# Side-chain swaps in an antibody Fv against a Treponema nucleotide pyrophosphohydrolase

The starting design is an antibody Fv modelled against a nucleotide pyrophosphohydrolase from Treponema, where it sits over a short loop and the neighbouring helices.

Target: MKINELLQNLQLNWQEELQKDEWFFAKERDKINSSFTVEESFNAIMKVVFFIQSEANAYLCTELVDILYLLIRKSDTTEIPKDFVTNLQVLKKRLAKDMYSLNILKEIESYYRI

Starting design: VH: QVQLQESGPGLVKPSETLSLTCTVSGFSVSDANLHWVRQAPGKGLEWLGVILKKGYKSYNTPFTSRLTISVDTSKNQFSLKLSSVTAADTAVYYCARTDDSGSVHWGQGTLVTVSS VL: EIVLTQSPDFQSVTPKEKVTITCRASQSVSSYLHWYQQKPDQSPKLLIKHASTLESGIPSRFSGSGSGTDFTLTINSLEAEDAATYYCQQIYKLPRTFGQGTKLEIK

Backbone model:
């Protein structure tokens, strides 16, 4: 629920907010870091993964990959969510031209030891 | 120590493309928001555009059709290209870096004269 | 888009006096306003960030105040080296915009 509201708000408003504040996404990550619990963060991982797969805007996808990694670290576990490994390969193909995101995906693989 | 230095030709002919490079040290271009600003002789400061550290670009309205800002992470540089220049584009060009503390660091500036 | 109007355009001041420069925005910029000093043939130098925060290395005689649309840069006990042009800049919206500048000279 909480993550779905955040993602919907980003999808609708991120360009206007970023036009107002170049630090918009950094502040959004700070809000996640201060307000999401360990359990909420774990449960949000796959929701963000699926959202990235359906998102058309390349820049928003890049920012969502940072949010994904933040949630993975915030979950305070190396337990891999169901279906994550399969969908990771889909993400890699989708983000093939985005070197920043690909480097973050490598960090996620290292974290999960996959 | 954070340093920025602009480089490029000081003279550009009308209708050609102005091309400048900002070489940085003390930080990675991938870790900062990077701006170009110019100042016509005897005039005030004019913001041209920004590239955010993850690639989002925004240009000042008069320049949207003529300006390109790009980054070369392997050389720790970012650049400006302004096409179809006229005498009105004669200015000192500055690169600048902003960080998440709100601090701003400027290059020394380079004068570009548009003349035949 | 957001117009910043500085006042005055020019001021001639005696050393050790207090100097006040204002910046008025055409719409609220909250506290997202910077102040710069620029000496001849030099790049701008950040003095005050976010309306009132003194940048590291800047003398304490400089201070900033205000929010919304009205902002003030104050120099307490002016020094000869403070002769320069001063600019405000809003960082609330893109495009970033600057005030037209205030030139400060020493009598």
């Amino acid at each position: 629920m909480k993550i779905n509201e955040l993602l919907q708000n980003l999808q609708l408003n991120w360009q206007e907010e970023l036009q107002k504040d170049e630090w918009f996404f950094a502040k959004e990550r700070d809000k996640i870091n201060s307000s999401f619990t360990v359990e909420e963060s774990f449960n949000a991982i796959m929701k963000v993964v699926f959202f990235i797969q359906s998102e058309a805007n390349a820049y928003l996808c890049t920012e969502l990959v940072d949010i994904l990694y933040l949630l993975i670290r915030k979950s305070d576990t190396t337990e891999i969510p169901k279906d994550f490994v399969t969908n990771l390969q889909v993400l890699k193909k989708r983000l093939a031209k985005d070197m920043y995101s690909l480097n973050i995906l490598k960090e996620i693989e290292s974290y999960y030891r996959i | 120590q954070v340093q920025l230095q602009e480089s490029g030709p000081g003279l550009v002919k009308p209708s050609e493309t102005l091309s400048l490079t900002c070489t940085v040290s003390g930080f990675s271009v991938s870790d900062a928001n990077l701006h170009w600003v110019r100042q016509a002789p005897g005039k005030g400061l004019e913001w041209l555009g920004v590239i955010l550290k993850k690639g989002y670009k925004s240009y000042n309205t008069p320049f949207t059709s003529r300006l390109t800002i790009s980054v070369d992470t392997s050389k720790n540089q970012f650049s400006l290209k302004l096409s179809s220049v006229t005498a009105a584009d004669t200015a000192v060009y500055y690169c600048a870096r902003t960080d998440d503390s709100g601090s701003v660091h400027w290059g020394q500036g380079t004068l570009v004269t548009v003349s035949s | 888009e957001i117009v910043l109007t500085q006042s005055p355009d020019f001021q001639s001041v005696t050393p050790k006096e207090k100097v006040t420069i204002t910046c008025r925005a055409s719409q609220s910029v909250s506290s997202y306003l910077h102040w710069y000093q620029q000496k001849p043939d030099q790049s701008p130098k950040l003095l005050i960030k976010h309306a009132s925060t003194l940048e590291s290395g800047i003398p304490s005689r400089f201070s900033g105040s205000g929010s919304g649309t009205d902002f003030t840069l104050t120099i307490n006990s002016l020094e000869a080296e403070d002769a320069a042009t001063y600019y405000c800049q809003q960082i609330y919206k893109l495009p970033r915009t600057f005030g037209q500048g205030t030139k400060l000279e020493i009598k």

Numbering is sequential along each chain, and binder residues are marked heavy or light. In CDR-H2, heavy K54 forms salt bridges with target E63 and D66, heavy Y56 lies against target W14, L18 and Y59, and heavy L52 meets target L18 and E22. In the target loop, E22 pairs with heavy T98 and light R96, while W23 rests against heavy N33 and heavy D100. Light L94 shares a backbone hydrogen bond with target Q19.

All structures and outcomes here are computed predictions, not measurements. Each trial alters the template, meaning the best design so far, and is compared with it.

## 1. Light Y92N

Carrying light Y92N, the binder is predicted to roughly match the template in binding the target. The tyrosine grazes target K20 and D21, whereas the asparagine bonds to K20 backbone to backbone. Neither this nor new hydrogen bonds elsewhere bring a clear benefit, and the swap is not kept.

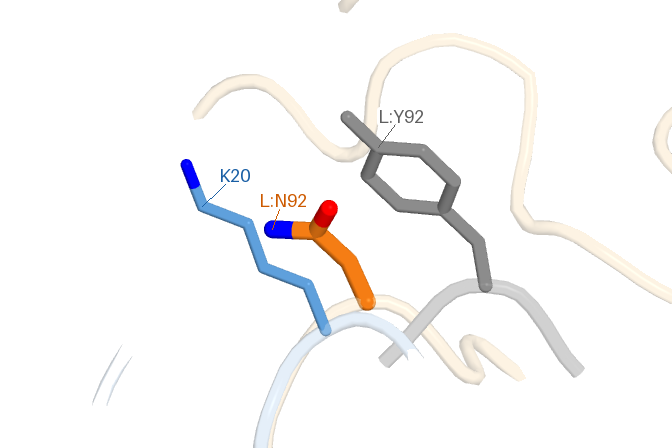
Light Y92N beside target K20, with the old side chain gray, the new one orange and the target blue. Each close-up shows one of several predicted models, with close polar atoms joined by dashes; the text follows the consensus of the predictions, so the two can differ.

## 2. Heavy L52V and light K93N

According to the prediction, the variant with heavy L52V and light K93N binds far worse than the template. It cannot be placed reliably on the target. Shortening heavy L52 may weaken its fit against target L18 and E22, while light K93 has only slight contacts to lose, but the effects are not separated. Both swaps are dropped.

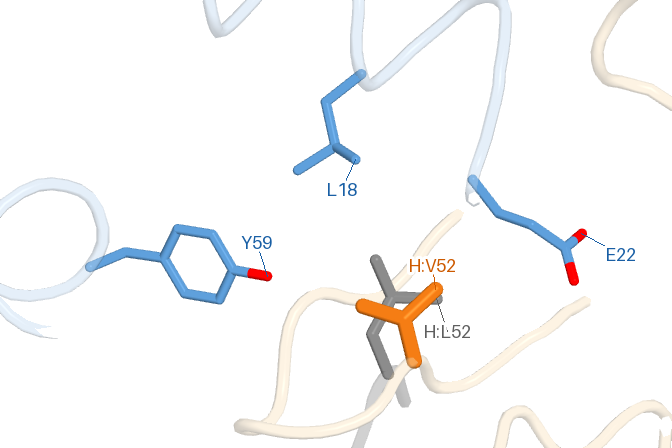
Heavy L52V with target L18, E22 and Y59.

## 3. Heavy D99E and light Y32K

The variant with heavy D99E and light Y32K gains predicted affinity and becomes the template. Either acid at heavy 99 only brushes target W23. At light 32, a faint tyrosine contact with target K27 gives way to a lysine close to that like charge. These contacts do not explain the gain.

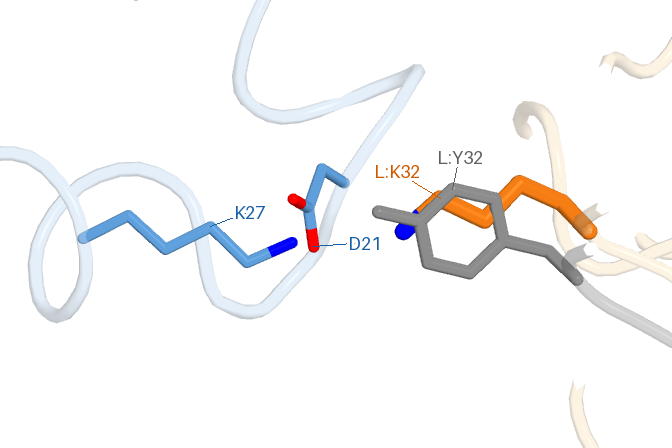
Light Y32K with target D21 and K27.

## 4. Heavy N33F and light R96K

With heavy N33F and light R96K, the binder is expected to fall far short of the template, which stays. No dependable binding mode emerges. In the template, heavy N33 hydrogen-bonds to target E22 and light R96 forms a salt bridge with it. Phenylalanine cannot supply that hydrogen bond, so poorer support for E22 is a plausible cause.

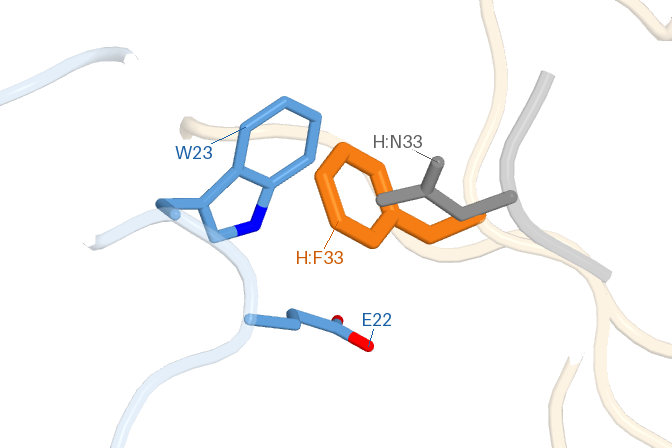
Heavy N33F with target E22 and W23.

## 5. Heavy K54L

The prediction has the heavy K54L variant binding far worse than the template, with no trustworthy placement. The lysine runs along target Y59, T62 and Y100 and pairs with E63 and D66. Leucine keeps the hydrocarbon character but has less reach and no charge, probably leaving those acids without a partner. Lysine stays.

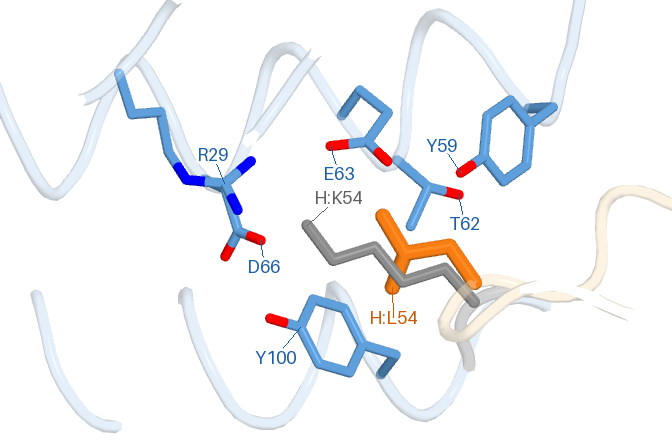
Heavy K54L, laid onto the earlier design's pose, with target R29, Y59, T62, E63, D66 and Y100.

## 6. Heavy D100G

The heavy D100G variant keeps about the same computed affinity. Aspartate rests against target W23, which glycine hardly reaches, and light K93 loses contact with target K20. The aspartate side chain therefore seems to add little here. The template is unchanged.

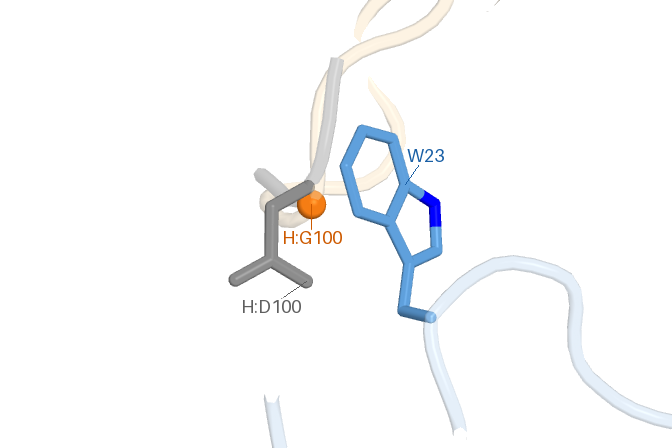
Heavy D100G with target W23.

## 7. Heavy K54R and light Y92N

Carrying heavy K54R and light Y92N, the binder is predicted to outperform the template, and both swaps go forward. Arginine gives up the salt bridge to target E63 but keeps the one to D66, lies against that residue and hydrogen-bonds to target Y100. Light N92 remains peripheral.

Elsewhere, heavy D100 gains a salt bridge with target K27 and light K32 bonds to the backbone of target K20, while light L94 loses its backbone bond. Light Y92N alone is neutral in trial 1, which points to arginine's broad, donor-rich guanidinium group, although that trial uses an earlier template.

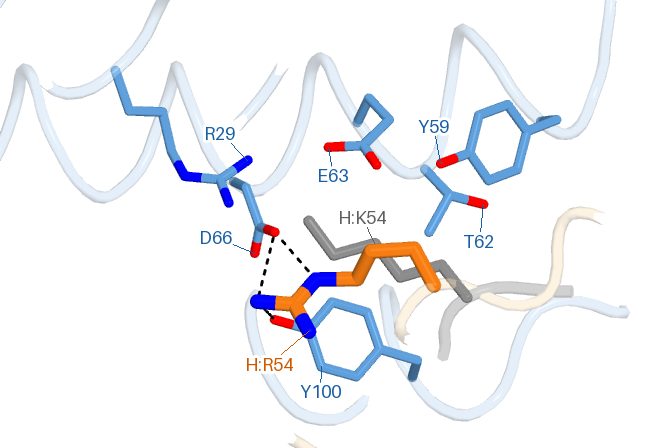
Heavy K54R with target R29, Y59, T62, E63, D66 and Y100.

## 8. Heavy D100E

According to the prediction, the heavy D100E variant binds better than the template and replaces it. Glutamate keeps the contact with target W23 and lies along K27 instead of forming a salt bridge. It also trades proximity to target D21 for proximity to D30. The benefit may therefore come from the longer side chain's fit more than from charge pairing.

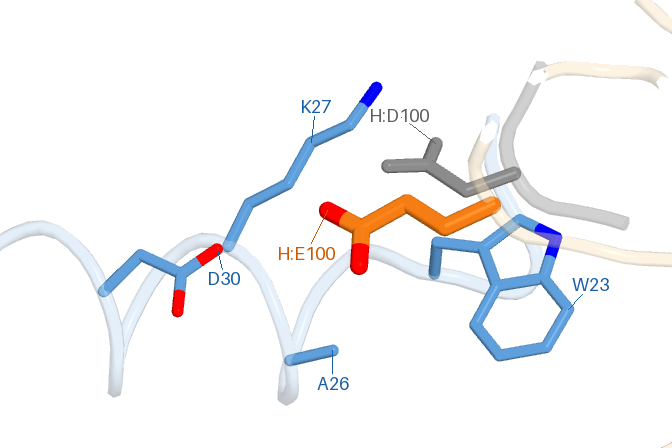
Heavy D100E with target W23, A26, K27 and D30.

## 9. Heavy R54Y and heavy E99R

The variant with heavy R54Y and heavy E99R suffers a large loss of predicted affinity and is set aside. Tyrosine covers the same patch and hydrogen-bonds to target D66 and Y100, but cannot form the salt bridge. Heavy 99 stays marginal, and heavy E100 loses contact with target K27. The missing charge at heavy 54 is a likely cause, as in trial 5, though the charge reversal at heavy 99 may contribute.

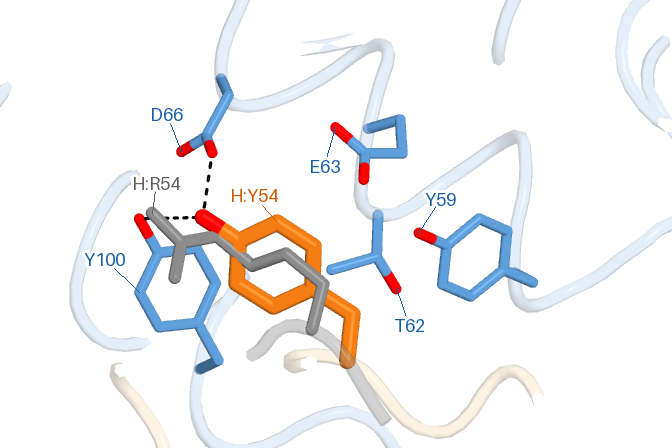
Heavy R54Y with target Y59, T62, E63, D66 and Y100.

## 10. Heavy N33Y

With heavy N33Y, the binder is expected to underperform the template. Tyrosine still lies against target E22 and W23, but the asparagine's hydrogen bond to E22 disappears. Added bulk appears to be a poor substitute for a well-placed amide, and asparagine stays.

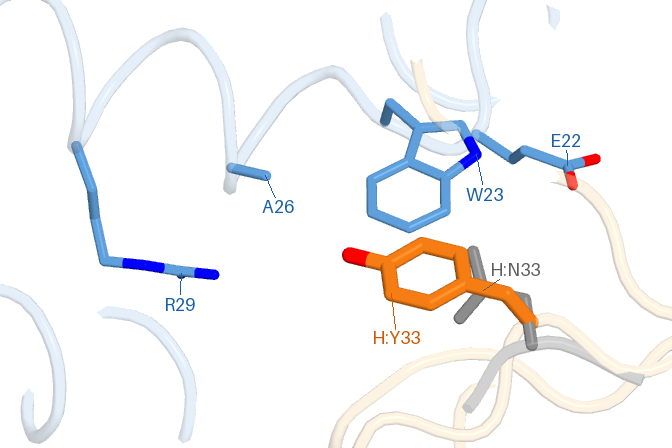
Heavy N33Y with target E22, W23, A26 and R29.

## 11. Heavy L52V and heavy Y56A

As modelled, the variant with heavy L52V and heavy Y56A binds far worse than the template. Valine no longer reaches target L18, and alanine loses target W14. New polar contacts, including a salt bridge from heavy R54 to target E63, apparently cannot make up for thinner coverage of this hydrophobic patch. Neither swap is kept.

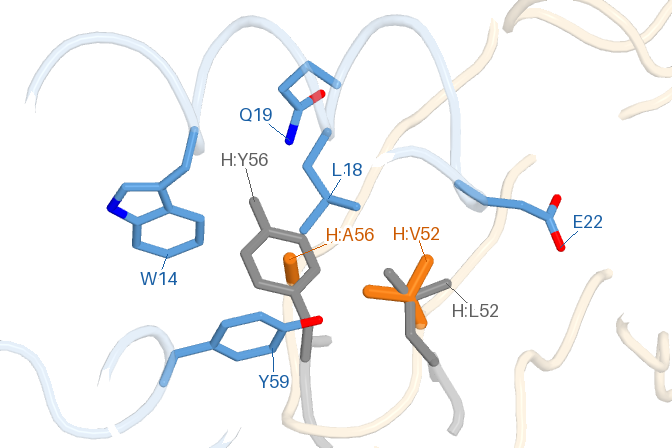
Heavy Y56A and heavy L52V with target W14, L18, Q19, E22 and Y59.

## 12. Light R96E

The light R96E variant roughly keeps its predicted affinity. The arginine's hydrogen bond to the backbone of target Q19 is lost, and glutamate sits near the like charge of target E22. Light L94 regains its backbone bond to target Q19, which may offset the cost. The template stands.

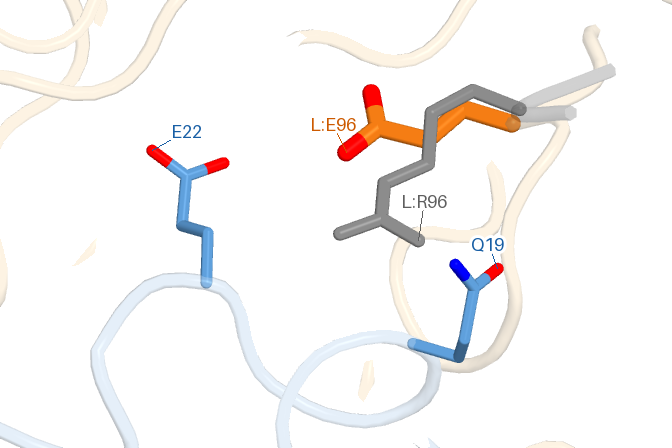
Light R96E with target Q19 and E22.

## 13. Heavy H35A

Carrying heavy H35A, the binder is predicted to fall far below the template in binding. Histidine hydrogen-bonds to target E22, whereas alanine makes no lasting contact with the target. This single swap suggests that the bond matters greatly, although the ring may also support nearby binder residues. Histidine is retained.

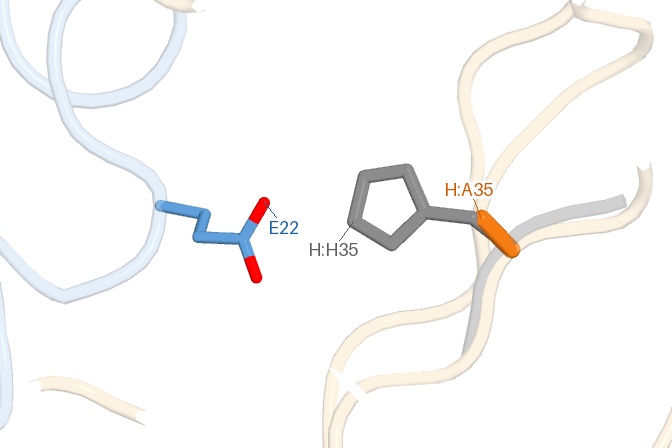
Heavy H35A with target E22.

## 14. Heavy L52V and heavy E99D

The prediction has the variant with heavy L52V and heavy E99D binding worse than the template, so it is dropped. Valine loses target L18 and only skims E22 and Y59, while heavy D99 gains a backbone hydrogen bond to target W23. As in trials 2 and 11, the result suggests that leucine's reach is useful, but a second swap again prevents firm attribution.

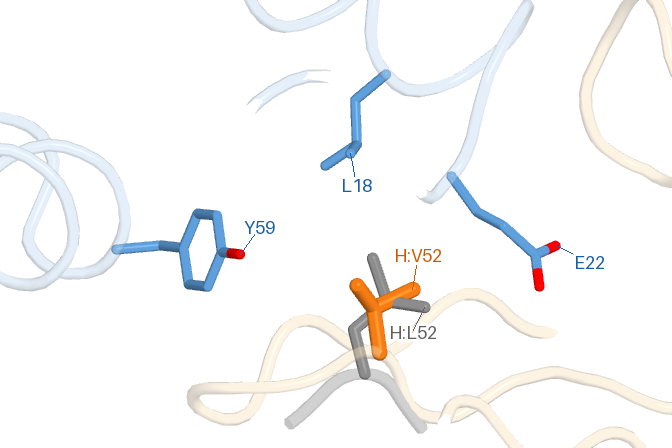
Heavy L52V with target L18, E22 and Y59.

## 15. Heavy E100S and light K93I

The variant with heavy E100S and light K93I loses computed affinity and is not adopted. Serine still meets target W23 but no longer reaches K27. Isoleucine makes fuller contact with target Q19, while light R96 loses its bond there. The result is consistent with a benefit from length at heavy 100, without isolating it.

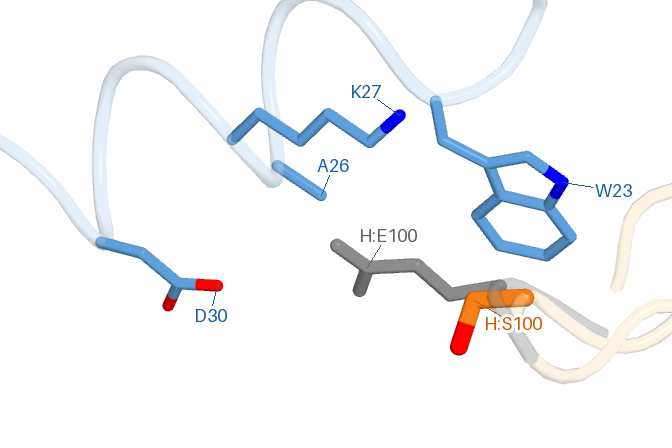
Heavy E100S with target W23, A26, K27 and D30.

## 16. Heavy N33K and heavy E99W

With heavy N33K and heavy E99W, the binder is expected to underperform the template by a wide margin, and its position on the target is uncertain. Lysine could complement target E22 in charge but may not fit where asparagine bonds to it. Tryptophan may also crowd a site where glutamate merely grazes target W23. Both are discarded.

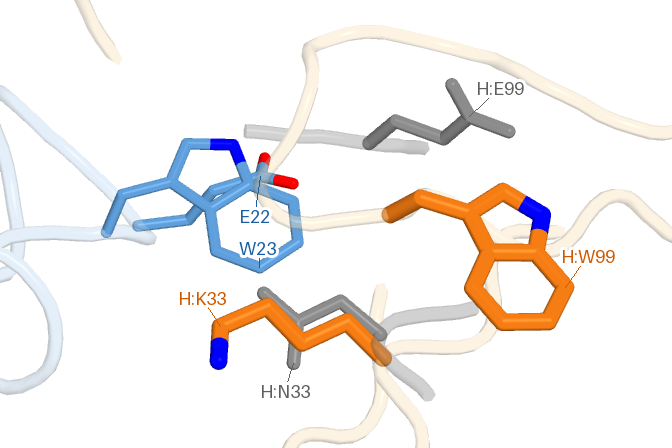
Heavy N33K and heavy E99W with target E22 and W23.

## 17. Heavy Y56H and light L94E

According to the prediction, the variant with heavy Y56H and light L94E binds far worse than the template, which stays. Histidine keeps target L18 and Y59 but loses W14, as alanine does in trial 11. Light E94 still rests on target Q19 and adds a backbone bond. Reduced aromatic coverage is a plausible cause, though the new charge could also matter.

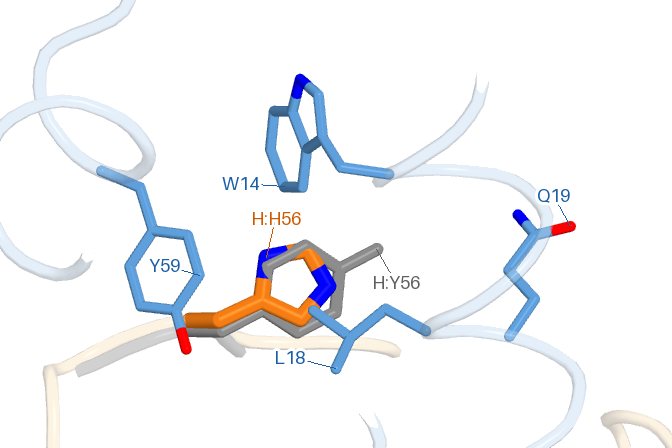
Heavy Y56H with target W14, L18, Q19 and Y59.

## 18. Heavy T98R and light N92D

The variant with heavy T98R and light N92D loses a great deal of predicted affinity and is not kept. Arginine replaces the threonine's hydrogen bond to target E22 with a salt bridge, while light 92 remains at the fringe of target Q19 and K20. The contacts do not account for the loss, though crowding around E22 is possible.

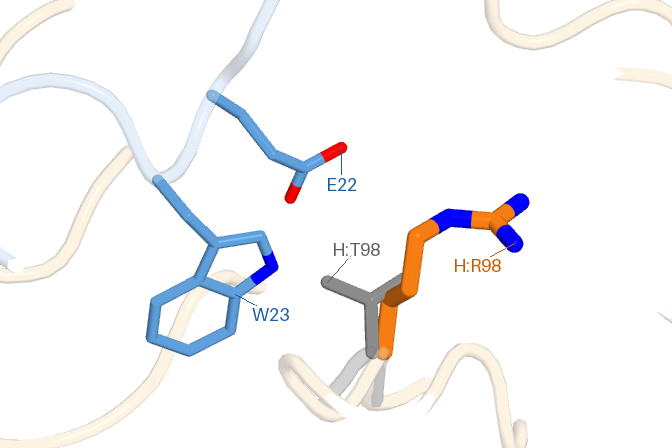
Heavy T98R with target E22 and W23.

## The final design and what the target favors

The best design comes from trial 8 and is predicted to bind far better than the start, with a confidently modelled interface. It carries heavy K54R, D99E and D100E, together with light Y32K and Y92N.

Final design: VH: QVQLQESGPGLVKPSETLSLTCTVSGFSVSDANLHWVRQAPGKGLEWLGVILKRGYKSYNTPFTSRLTISVDTSKNQFSLKLSSVTAADTAVYYCARTEESGSVHWGQGTLVTVSS VL: EIVLTQSPDFQSVTPKEKVTITCRASQSVSSKLHWYQQKPDQSPKLLIKHASTLESGIPSRFSGSGSGTDFTLTINSLEAEDAATYYCQQINKLPRTFGQGTKLEIK

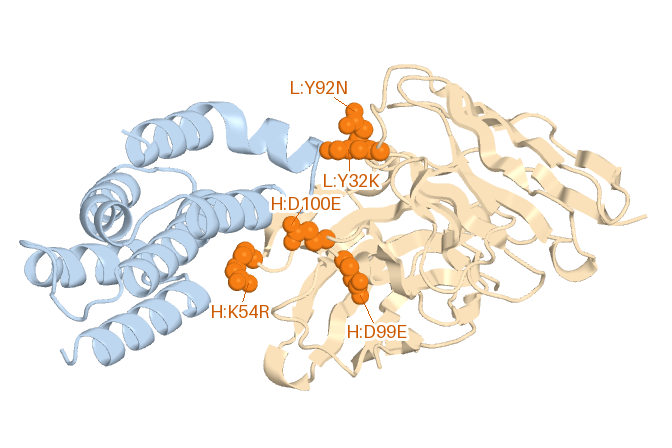
The final complex, with the target pale blue, the binder pale orange and the side chains that differ from the start as orange spheres.

The predictions favor an interface carried mainly by the heavy chain. At heavy 54, they prefer a long, positive side chain facing target D66, with arginine in the best design. Around target E22, they favor compact hydrogen-bonding partners: heavy N33, heavy H35 and, less certainly, heavy T98. At heavy 100, they favor glutamate, which spans target W23 and K27. The hydrophobic patch of target W14, L18 and Y59 appears best covered by heavy L52 and heavy Y56, although that evidence comes from paired swaps. Light 92 and light 96 each tolerate the single swap tried.

The changes to avoid, on these predictions, are removing the charge at heavy 54, trimming heavy H35, shrinking the side chains over the hydrophobic patch and placing bulky residues around target E22, even when their charge complements it.